Reading a minibinder's interface with an archaeal NAC protein

The target is nascent polypeptide-associated complex (NAC) protein from Euryarchaeota: MAKKPAGMRGINPKAMNQMMKQMGIDSSEIENVEQVIIRTADTEIIFDDASVTKVAAPGMLTYQVVGNPREVPRETPIPEEDIALVAEQTGKSQDEARAALKETGGDLAEAIMKLSE

The starting binder is a 71-residue minibinder: SREDVRIYLQSFSYDDDDDDDDYARAYFLYEVVKDDGSSYYIANFILVRKGYTEEEVLAISLLLTLPKALQ

Folding the sequences together gives this model.
Amino acid sequence: MAKKPAGMRGINPKAMNQMMKQMGIDSSEIENVEQVIIRTADTEIIFDDASVTKVAAPGMLTYQVVGNPREVPRETPIPEEDIALVAEQTGKSQDEARAALKETGGDLAEAIMKLSE
Amino acid sequence: SREDVRIYLQSFSYDDDDDDDDYARAYFLYEVVKDDGSSYYIANFILVRKGYTEEEVLAISLLLTLPKALQ
Repeated sequence: MAKKPAGMRGINPKAMNQMMKQMGIDSSEIENVEQVIIRTADTEIIFDDASVTKVAAPGMLTYQVVGNPREVPRETPIPEEDIALVAEQTGKSQDEARAALKETGGDLAEAIMKLSE
Repeated sequence: SREDVRIYLQSFSYDDDDDDDDYARAYFLYEVVKDDGSSYYIANFILVRKGYTEEEVLAISLLLTLPKALQ
């Protein structure tokens, strides 16, 4: 009565890592990742529940991210200096100045004109 | 069962200078569609030293991705 070979009962993760190291590939999981963010000028791609694996080999480094991303538009921060300038030039509140700058995509002249009309 | 793997985003930039610090950056985003119609995603962010071709980087990305996607 033949038993399953020991290697066929399940692959030992430690043995697999050792074989990958012998081939020059070092793989490890980054534990307790809360979030992965790919931030571009216009958007963010956000993984809230990602699994992240670091894979290193000679001359190569990889981060592999597994999950379900969401893509959101990125808001450009509005400098406080600009908000203060618009508010001062128009006599409006900082909240009104911030809103006008948001509507004009950060264009100071246009924001001042909108609030002065 | 069938699982489809698609490349949604691929970027490869390679610096042709002969400096020792030259690196290519690549990223790949794959959608894995399960039999029930739901999806999950695998993103590979790859930094390689000078000497890897685009074809080799793609092959590495696929080798890292397909075993997870076909499990």

The site centres on a target strand running from Met60 to Gly67, with neighbouring strands and a methionine-rich helix close by. The binder's third strand, Tyr40 to Arg49, pairs with it through backbone hydrogen bonds, while the binder's helix adds contacts from Ile60, Leu64 and Lys68. Every structure and outcome here is a computed prediction rather than a laboratory measurement.

1. Should I42V/L47D/R49S go into an affinity-maturation round? No; it is predicted to undermine binding severely. In the starting binder, Ile42 rests against target Gln64 and Val66, while Leu47 and Arg49 pair with the backbone of target Leu61 and Gly59. The mutant has no reliable pose. Aspartate is a poor strand former and may disturb the pairing, but the three edits cannot be separated.

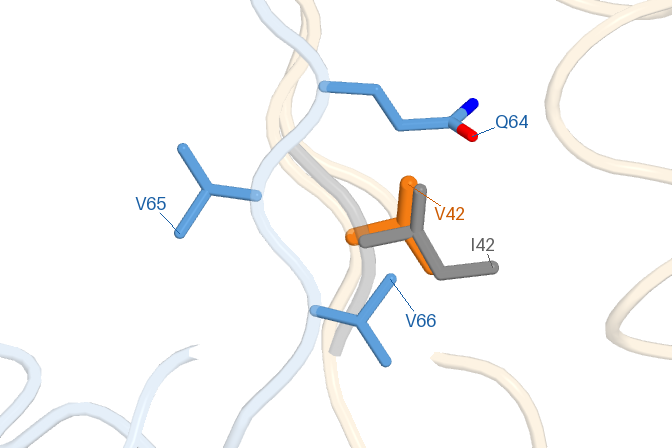
I42V, overlaid on the earlier pose, beside target Gln64, Val65 and Val66, with the old side chain gray, the new one orange and the target blue. Each close-up shows one of several predicted models, with close polar atoms joined by dashes; some don't hold up in repeat predictions, and the text doesn't count them.

2. Does F28V/I42V/R49S retain less affinity than the best design so far? Yes, it is predicted to retain less. Val42 keeps isoleucine's partners, Ser49 still bonds to target Gly59, and position 28 has no lasting contact either way. Farther off, binder Lys68 loses target Thr53 and Gln64. Perhaps the smaller side chains support the binder's fold less well.

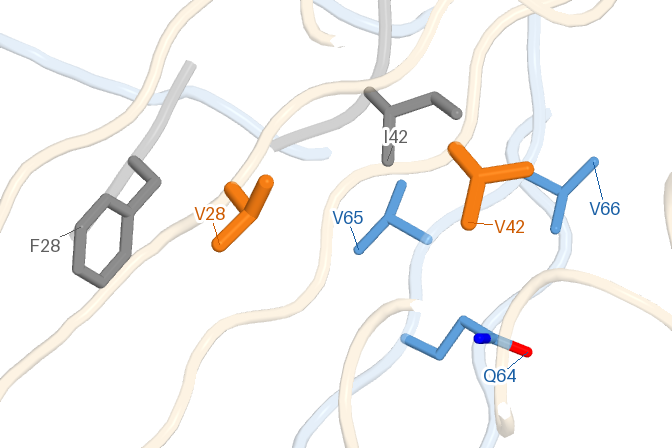
I42V and F28V, with target Gln64, Val65 and Val66.

3. Does A43L/L47E/K68T weaken or strengthen binding? Neither; predicted binding is steady. Leu43 keeps alanine's backbone bond to target Val65 and adds hydrophobic packing against Ile38, Phe47 and Val65. Glu47 preserves the strand pairing. Thr68 bonds to target Gln64 instead of Thr53, and binder Leu64 loses target Val55. Gains and losses may cancel, and the starting design stays.

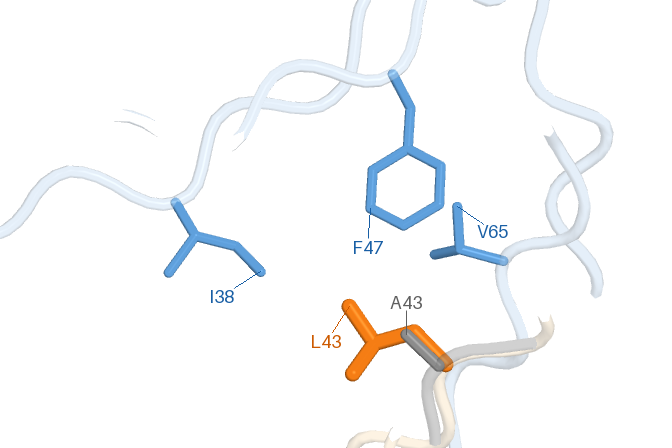
A43L beside target Ile38, Phe47 and Val65.

4. Does Y41E/K68A leave affinity intact? No, predicted affinity drops sharply, and no dependable pose emerges. Binder Tyr41 pairs with target Gly67 and lies against Pro69, so glutamate would bring a charge to a largely nonpolar spot. Alanine would also lack Lys68's reach to target Thr53 and Gln64. Either edit could be responsible.

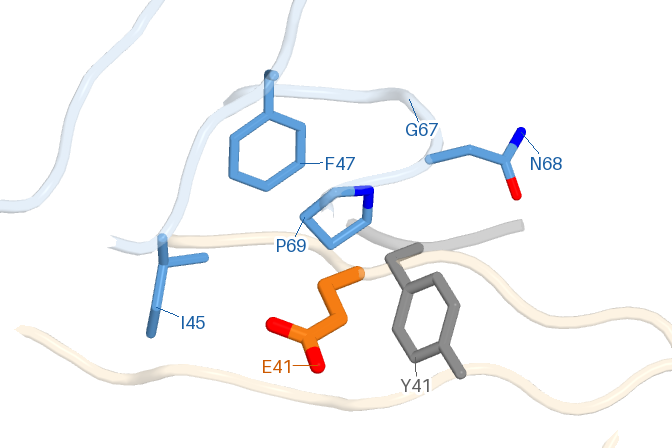
Y41E, overlaid on the earlier pose, near target Ile45, Phe47, Gly67 and Pro69.

5. Should A43K/I46V/I60L advance to affinity maturation? No; the prediction is a large loss of binding, with the binder's placement uncertain. The binder's Ile46 and Ile60 ordinarily touch target Thr62 and Met60, and their replacements are conservative. Lys43 is the likelier problem, since it would put a charge in the hydrophobic patch that Leu43 reaches in mutant 3.

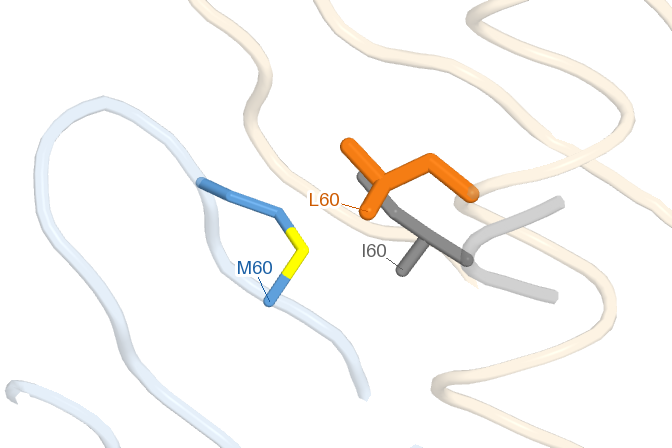
I60L, overlaid on the earlier pose, beside target Met60.

6. Does A43G/F45L/I60K hold less affinity than the best design so far? Yes, far less is predicted, and the model cannot settle on a complex. Glycine may loosen the strand opposite target Val65. Leucine is smaller than Phe45, which covers target Ile38, Tyr63 and Val65, and lysine puts a charge beside target Met60. No single edit can be blamed.

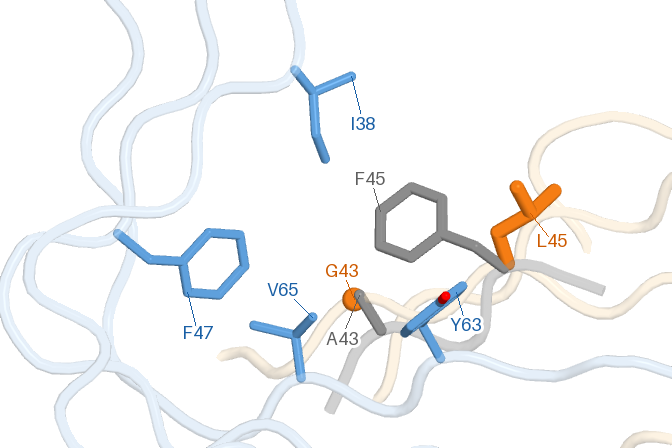
F45L and A43G, overlaid on the earlier pose, with target Ile38, Phe47, Tyr63 and Val65.

7. Does Y41L/F45I/R49A weaken or strengthen binding? It weakens predicted binding. Leu41 and Ala49 keep their predecessors' contacts, but Ile45 packs only against target Ile38, giving up side-chain contact with Tyr63 and Val65. That loss may matter, although the binder also gains contacts with target Met16 and Met60, so the explanation is incomplete.

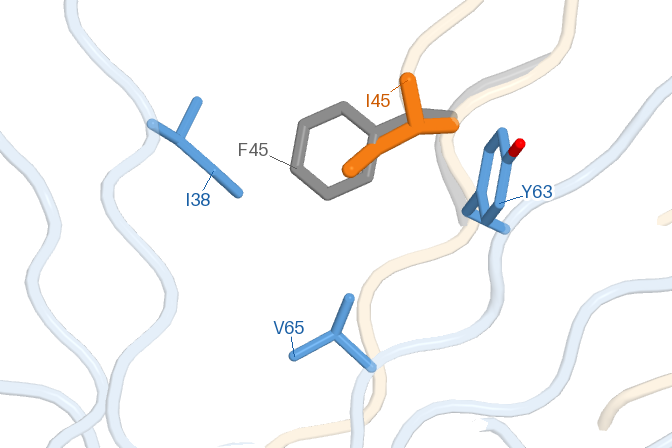
F45I, with the old binder overlaid on the new pose, beside target Ile38, Tyr63 and Val65.

8. Does L29M/L47T/V48A leave affinity intact? No, predicted affinity actually increases. Thr47 keeps the backbone bond to target Leu61, Ala48 still touches target Met60, and Met29 now grazes target Phe47. The binder also shifts, bringing its Asn44, Ile46 and Leu63 against target Thr62, Met60 and Met16, respectively. Threonine suits strands and a smaller residue 48 may allow closer seating, but the credit is shared. This mutant becomes the best design so far.

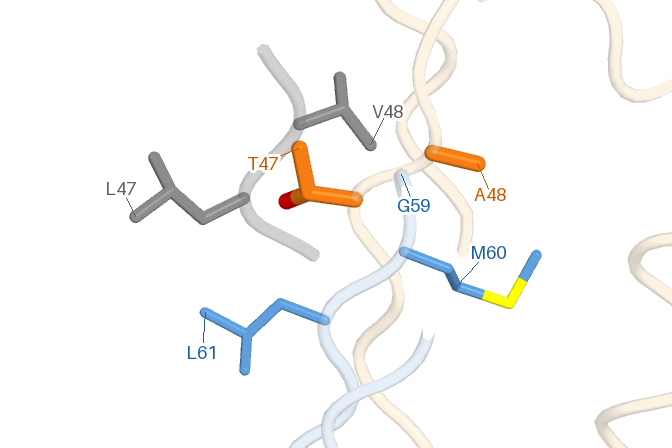
L47T and V48A along target Gly59, Met60 and Leu61.

9. Should N44R/R49N go forward to affinity maturation? No; it seems to undermine modelled binding badly, leaving no trustworthy pose. Binder Asn44 fits against target Thr62 and hydrogen bonds to Gln64, a space that may be too tight for arginine. Asparagine at 49, a weaker strand former, could also fray the pairing with target Gly59.

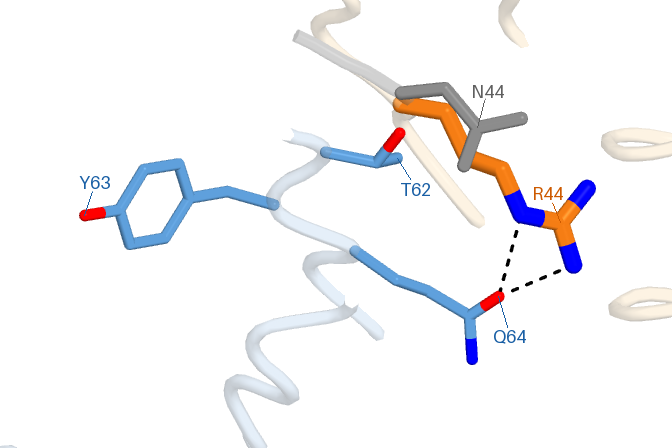
N44R beside target Thr62, Tyr63 and Gln64.

10. Does Y41V/K68V retain less affinity than the best design so far? No, it is predicted to hold more. Val41 keeps tyrosine's contacts with target Gly67 and Pro69 and adds Phe47. Binder Met29 now meets target Ile45, and binder Ser39 bonds to target Asn68. Val68 only brushes target Gln64 and Val66, which suggests that the compact, strand-favoring Val41 contributes more. Both edits are carried forward.

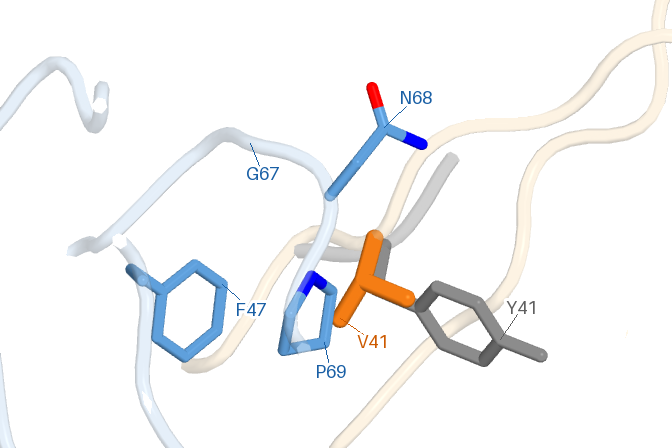
Y41V among target Phe47, Gly67, Asn68 and Pro69.

11. Does V5I/T47E weaken or strengthen binding? Neither; the prediction holds steady. Binder position 5 has no consistent target contact as valine or isoleucine. Position 47 meets target Leu61 through its backbone, which glutamate supplies as well as threonine does. Neither edit is kept.

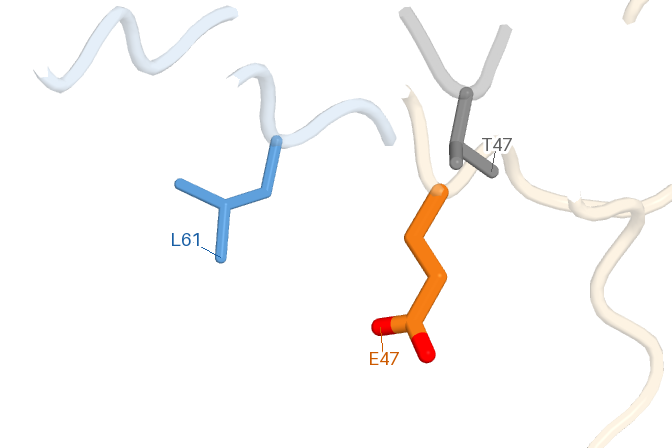
T47E opposite target Leu61.

12. Does A43S/Y52Q leave affinity intact? No, predicted affinity falls steeply, and the pose becomes unreliable. Binder Tyr52 bonds to the backbone of target Pro58 and covers Gly59 and Met60, a combination that glutamine may not manage without a ring. Serine also adds a polar group near target Val65. Both are plausible causes.

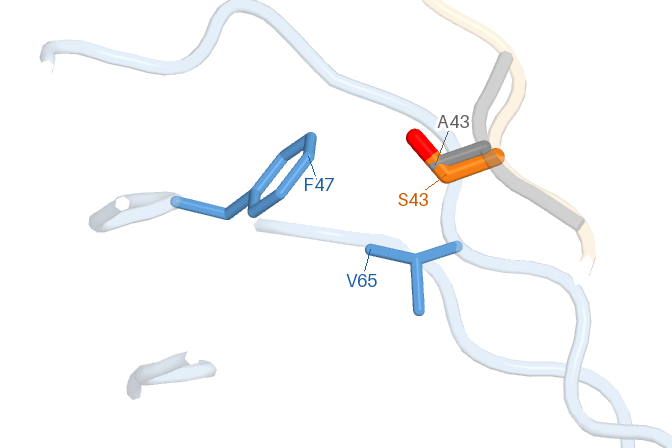
A43S near target Phe47 and Val65.

13. Should R2N/F45L enter affinity maturation? It is optional; predicted binding seems unaffected. Asn2 removes a like-charge encounter with target Arg9. Leu45 loses phenylalanine's contact with target Val65 but keeps Ile38 and the backbone bond to Tyr63. The ring therefore looks dispensable here, which points toward the other edits in mutant 6. The best design so far is unchanged.

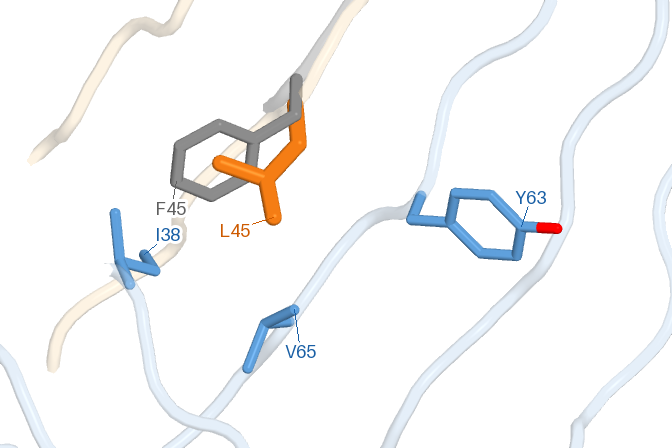
F45L beside target Ile38, Tyr63 and Val65.

14. Does E3K/A43R keep less affinity than the best design so far? Yes, much less is expected, and no convincing complex forms in the model. Binder Glu3 has no regular target partner, so suspicion falls on Arg43. Like lysine in mutant 5, it would push a long, charged side chain toward the hydrophobic surface around target Val65.

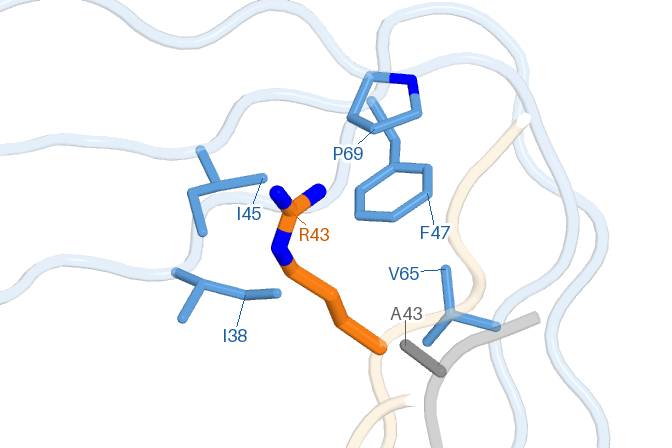
A43R, overlaid on the earlier pose, among target Ile38, Ile45, Phe47, Val65 and Pro69.

15. Does Q10I/L64Q/P67V weaken or strengthen binding? Neither; modelled binding stays level. Binder position 10 remains out of steady contact. In the binder's helix, the new glutamine keeps leucine's links to target Thr62 and Gln64 but loses Val55, while Val67 sits more firmly on target Met16 than proline does. These effects may offset each other, and the edits are set aside.

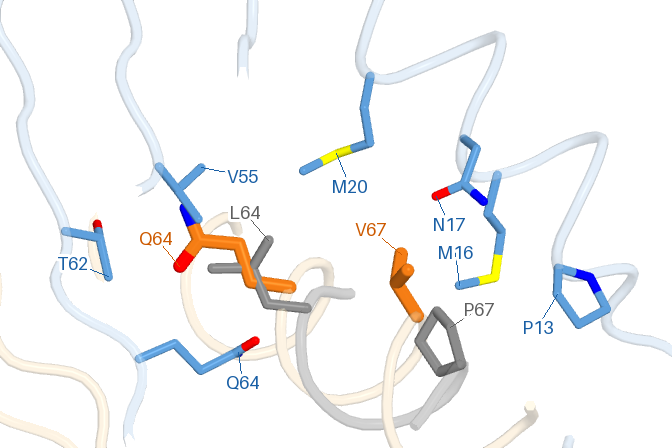
L64Q and P67V, with target Met16, Met20, Val55, Thr62 and Gln64.

16. Does F45L/P67H/V68K leave affinity intact? No, it actually rises in the prediction. Where Pro67 just brushes target Met16, His67 packs against Met16 and Met20 and hydrogen bonds to Asn17. The restored Lys68 forms a salt bridge with target Glu29, bonds to Thr53 and lies along Gln64 and Val66. Binder Leu64 also picks up target Ile25. Leu45 again gives up target Val65, as in the neutral mutant 13, so the helix edits probably supply the gain. All three are carried forward.

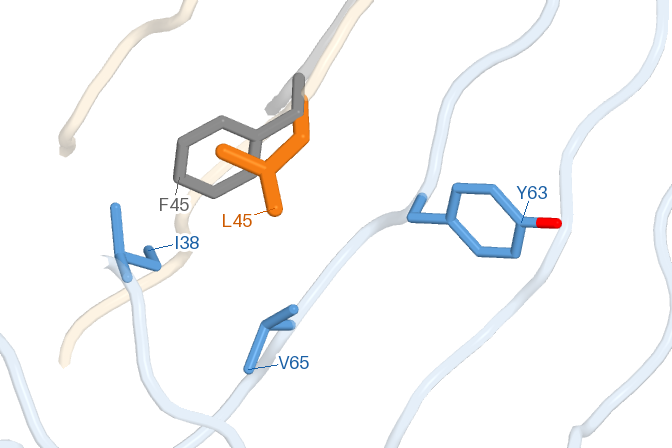
F45L with target Ile38, Tyr63 and Val65.

17. Should R2N/E3F/D4R join an affinity-maturation round? It is optional; computed binding is about the same. These binder positions previously have no stable partners. Now Phe3 packs against target Met8, Asn2 grazes Arg9, and Arg4 grazes Pro5 and Ala6. Contacts between two probably flexible chain ends may be worth little, and the edits are not kept.

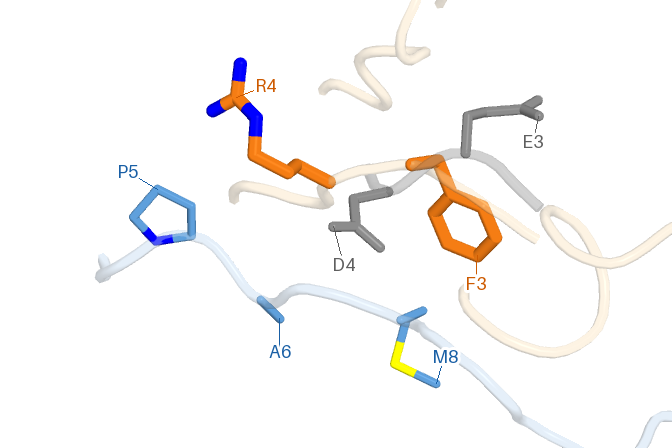
D4R and E3F, with the old binder overlaid on the new pose, near target Pro5, Ala6 and Met8.

18. Does I7L/T47E/K68R retain less affinity than the best design so far? No, it is predicted to retain about the same. Binder position 7 still lacks a steady contact, and Glu47 again preserves pairing with target Leu61. Arg68 keeps lysine's contacts with target Thr53, Gln64 and Val66 but loses the Glu29 salt bridge. Either that bridge is dispensable, or new packing of binder Leu66 and Leu70 on target Met16 compensates. The edits are left behind.

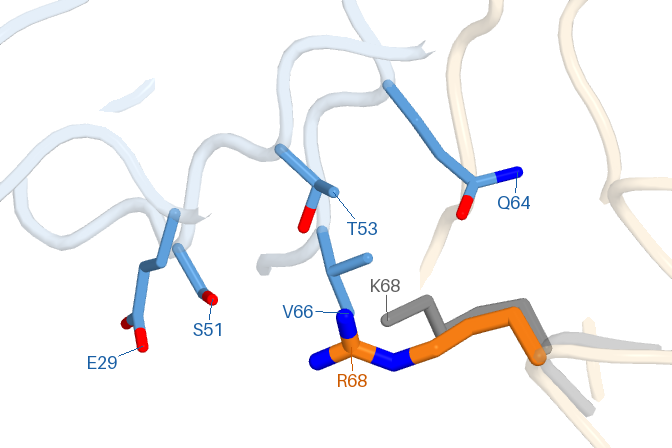
K68R among target Glu29, Thr53, Gln64 and Val66.

19. Does R2N/M29L weaken or strengthen binding? Neither; predicted binding is essentially unchanged. Binder position 2 has no steady partner before or after. Leu29 touches target Ile45 more lightly than methionine does, and binder Leu64 loses target Ile25, but these contacts appear to be minor. Neither edit is adopted.

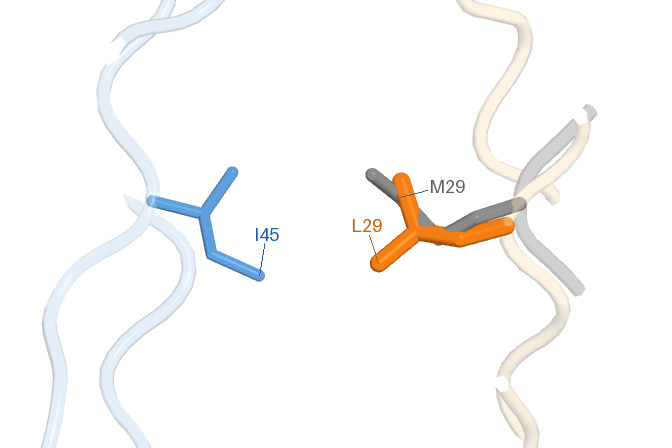
M29L beside target Ile45.

The best design overall is mutant 16, which carries L29M/Y41V/F45L/L47T/V48A/P67H relative to the start and is predicted to bind far better: SREDVRIYLQSFSYDDDDDDDDYARAYFMYEVVKDDGSSYVIANLITARKGYTEEEVLAISLLLTLHKALQ

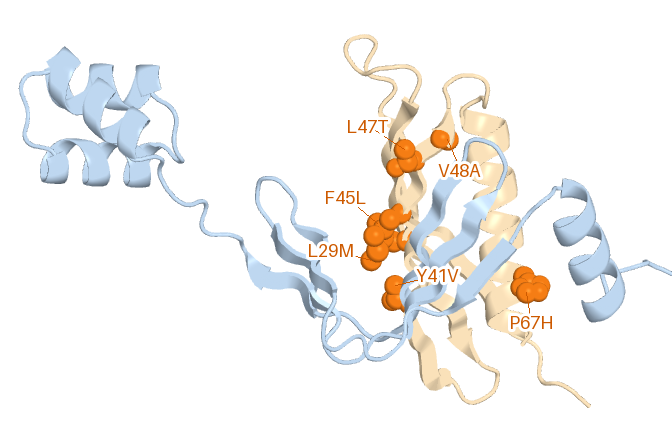
The whole final complex, with the target pale blue, the binder pale orange and side chains that differ from the start shown as orange spheres.

The predictions favor a binder whose positions 41, 43, 45, 47 and 49 pair backbone to backbone with target Gly67, Val65, Tyr63, Leu61 and Gly59. Facing the hydrophobic patch around target Ile38, Phe47 and Val65, they favor valine at 41, alanine or perhaps leucine at 43, and leucine or phenylalanine at 45. Position 47 accepts threonine or glutamate. The best design also has small Ala48 against target Met60 and keeps Ile42, Asn44, Arg49 and Tyr52, whose replacements appear only in poorer mutants.

In the binder's helix, the predictions favor hydrophobic residues at 60, 63 and 64, histidine at 67 against the target's methionine-rich helix, and lysine or arginine at 68 reaching target Thr53. They argue against a charge at 41 or 43, glycine or serine at 43, arginine at 44 and aspartate at 47, though each was tried only alongside other edits. Extra contacts at the binder's N-terminus bring no predicted benefit.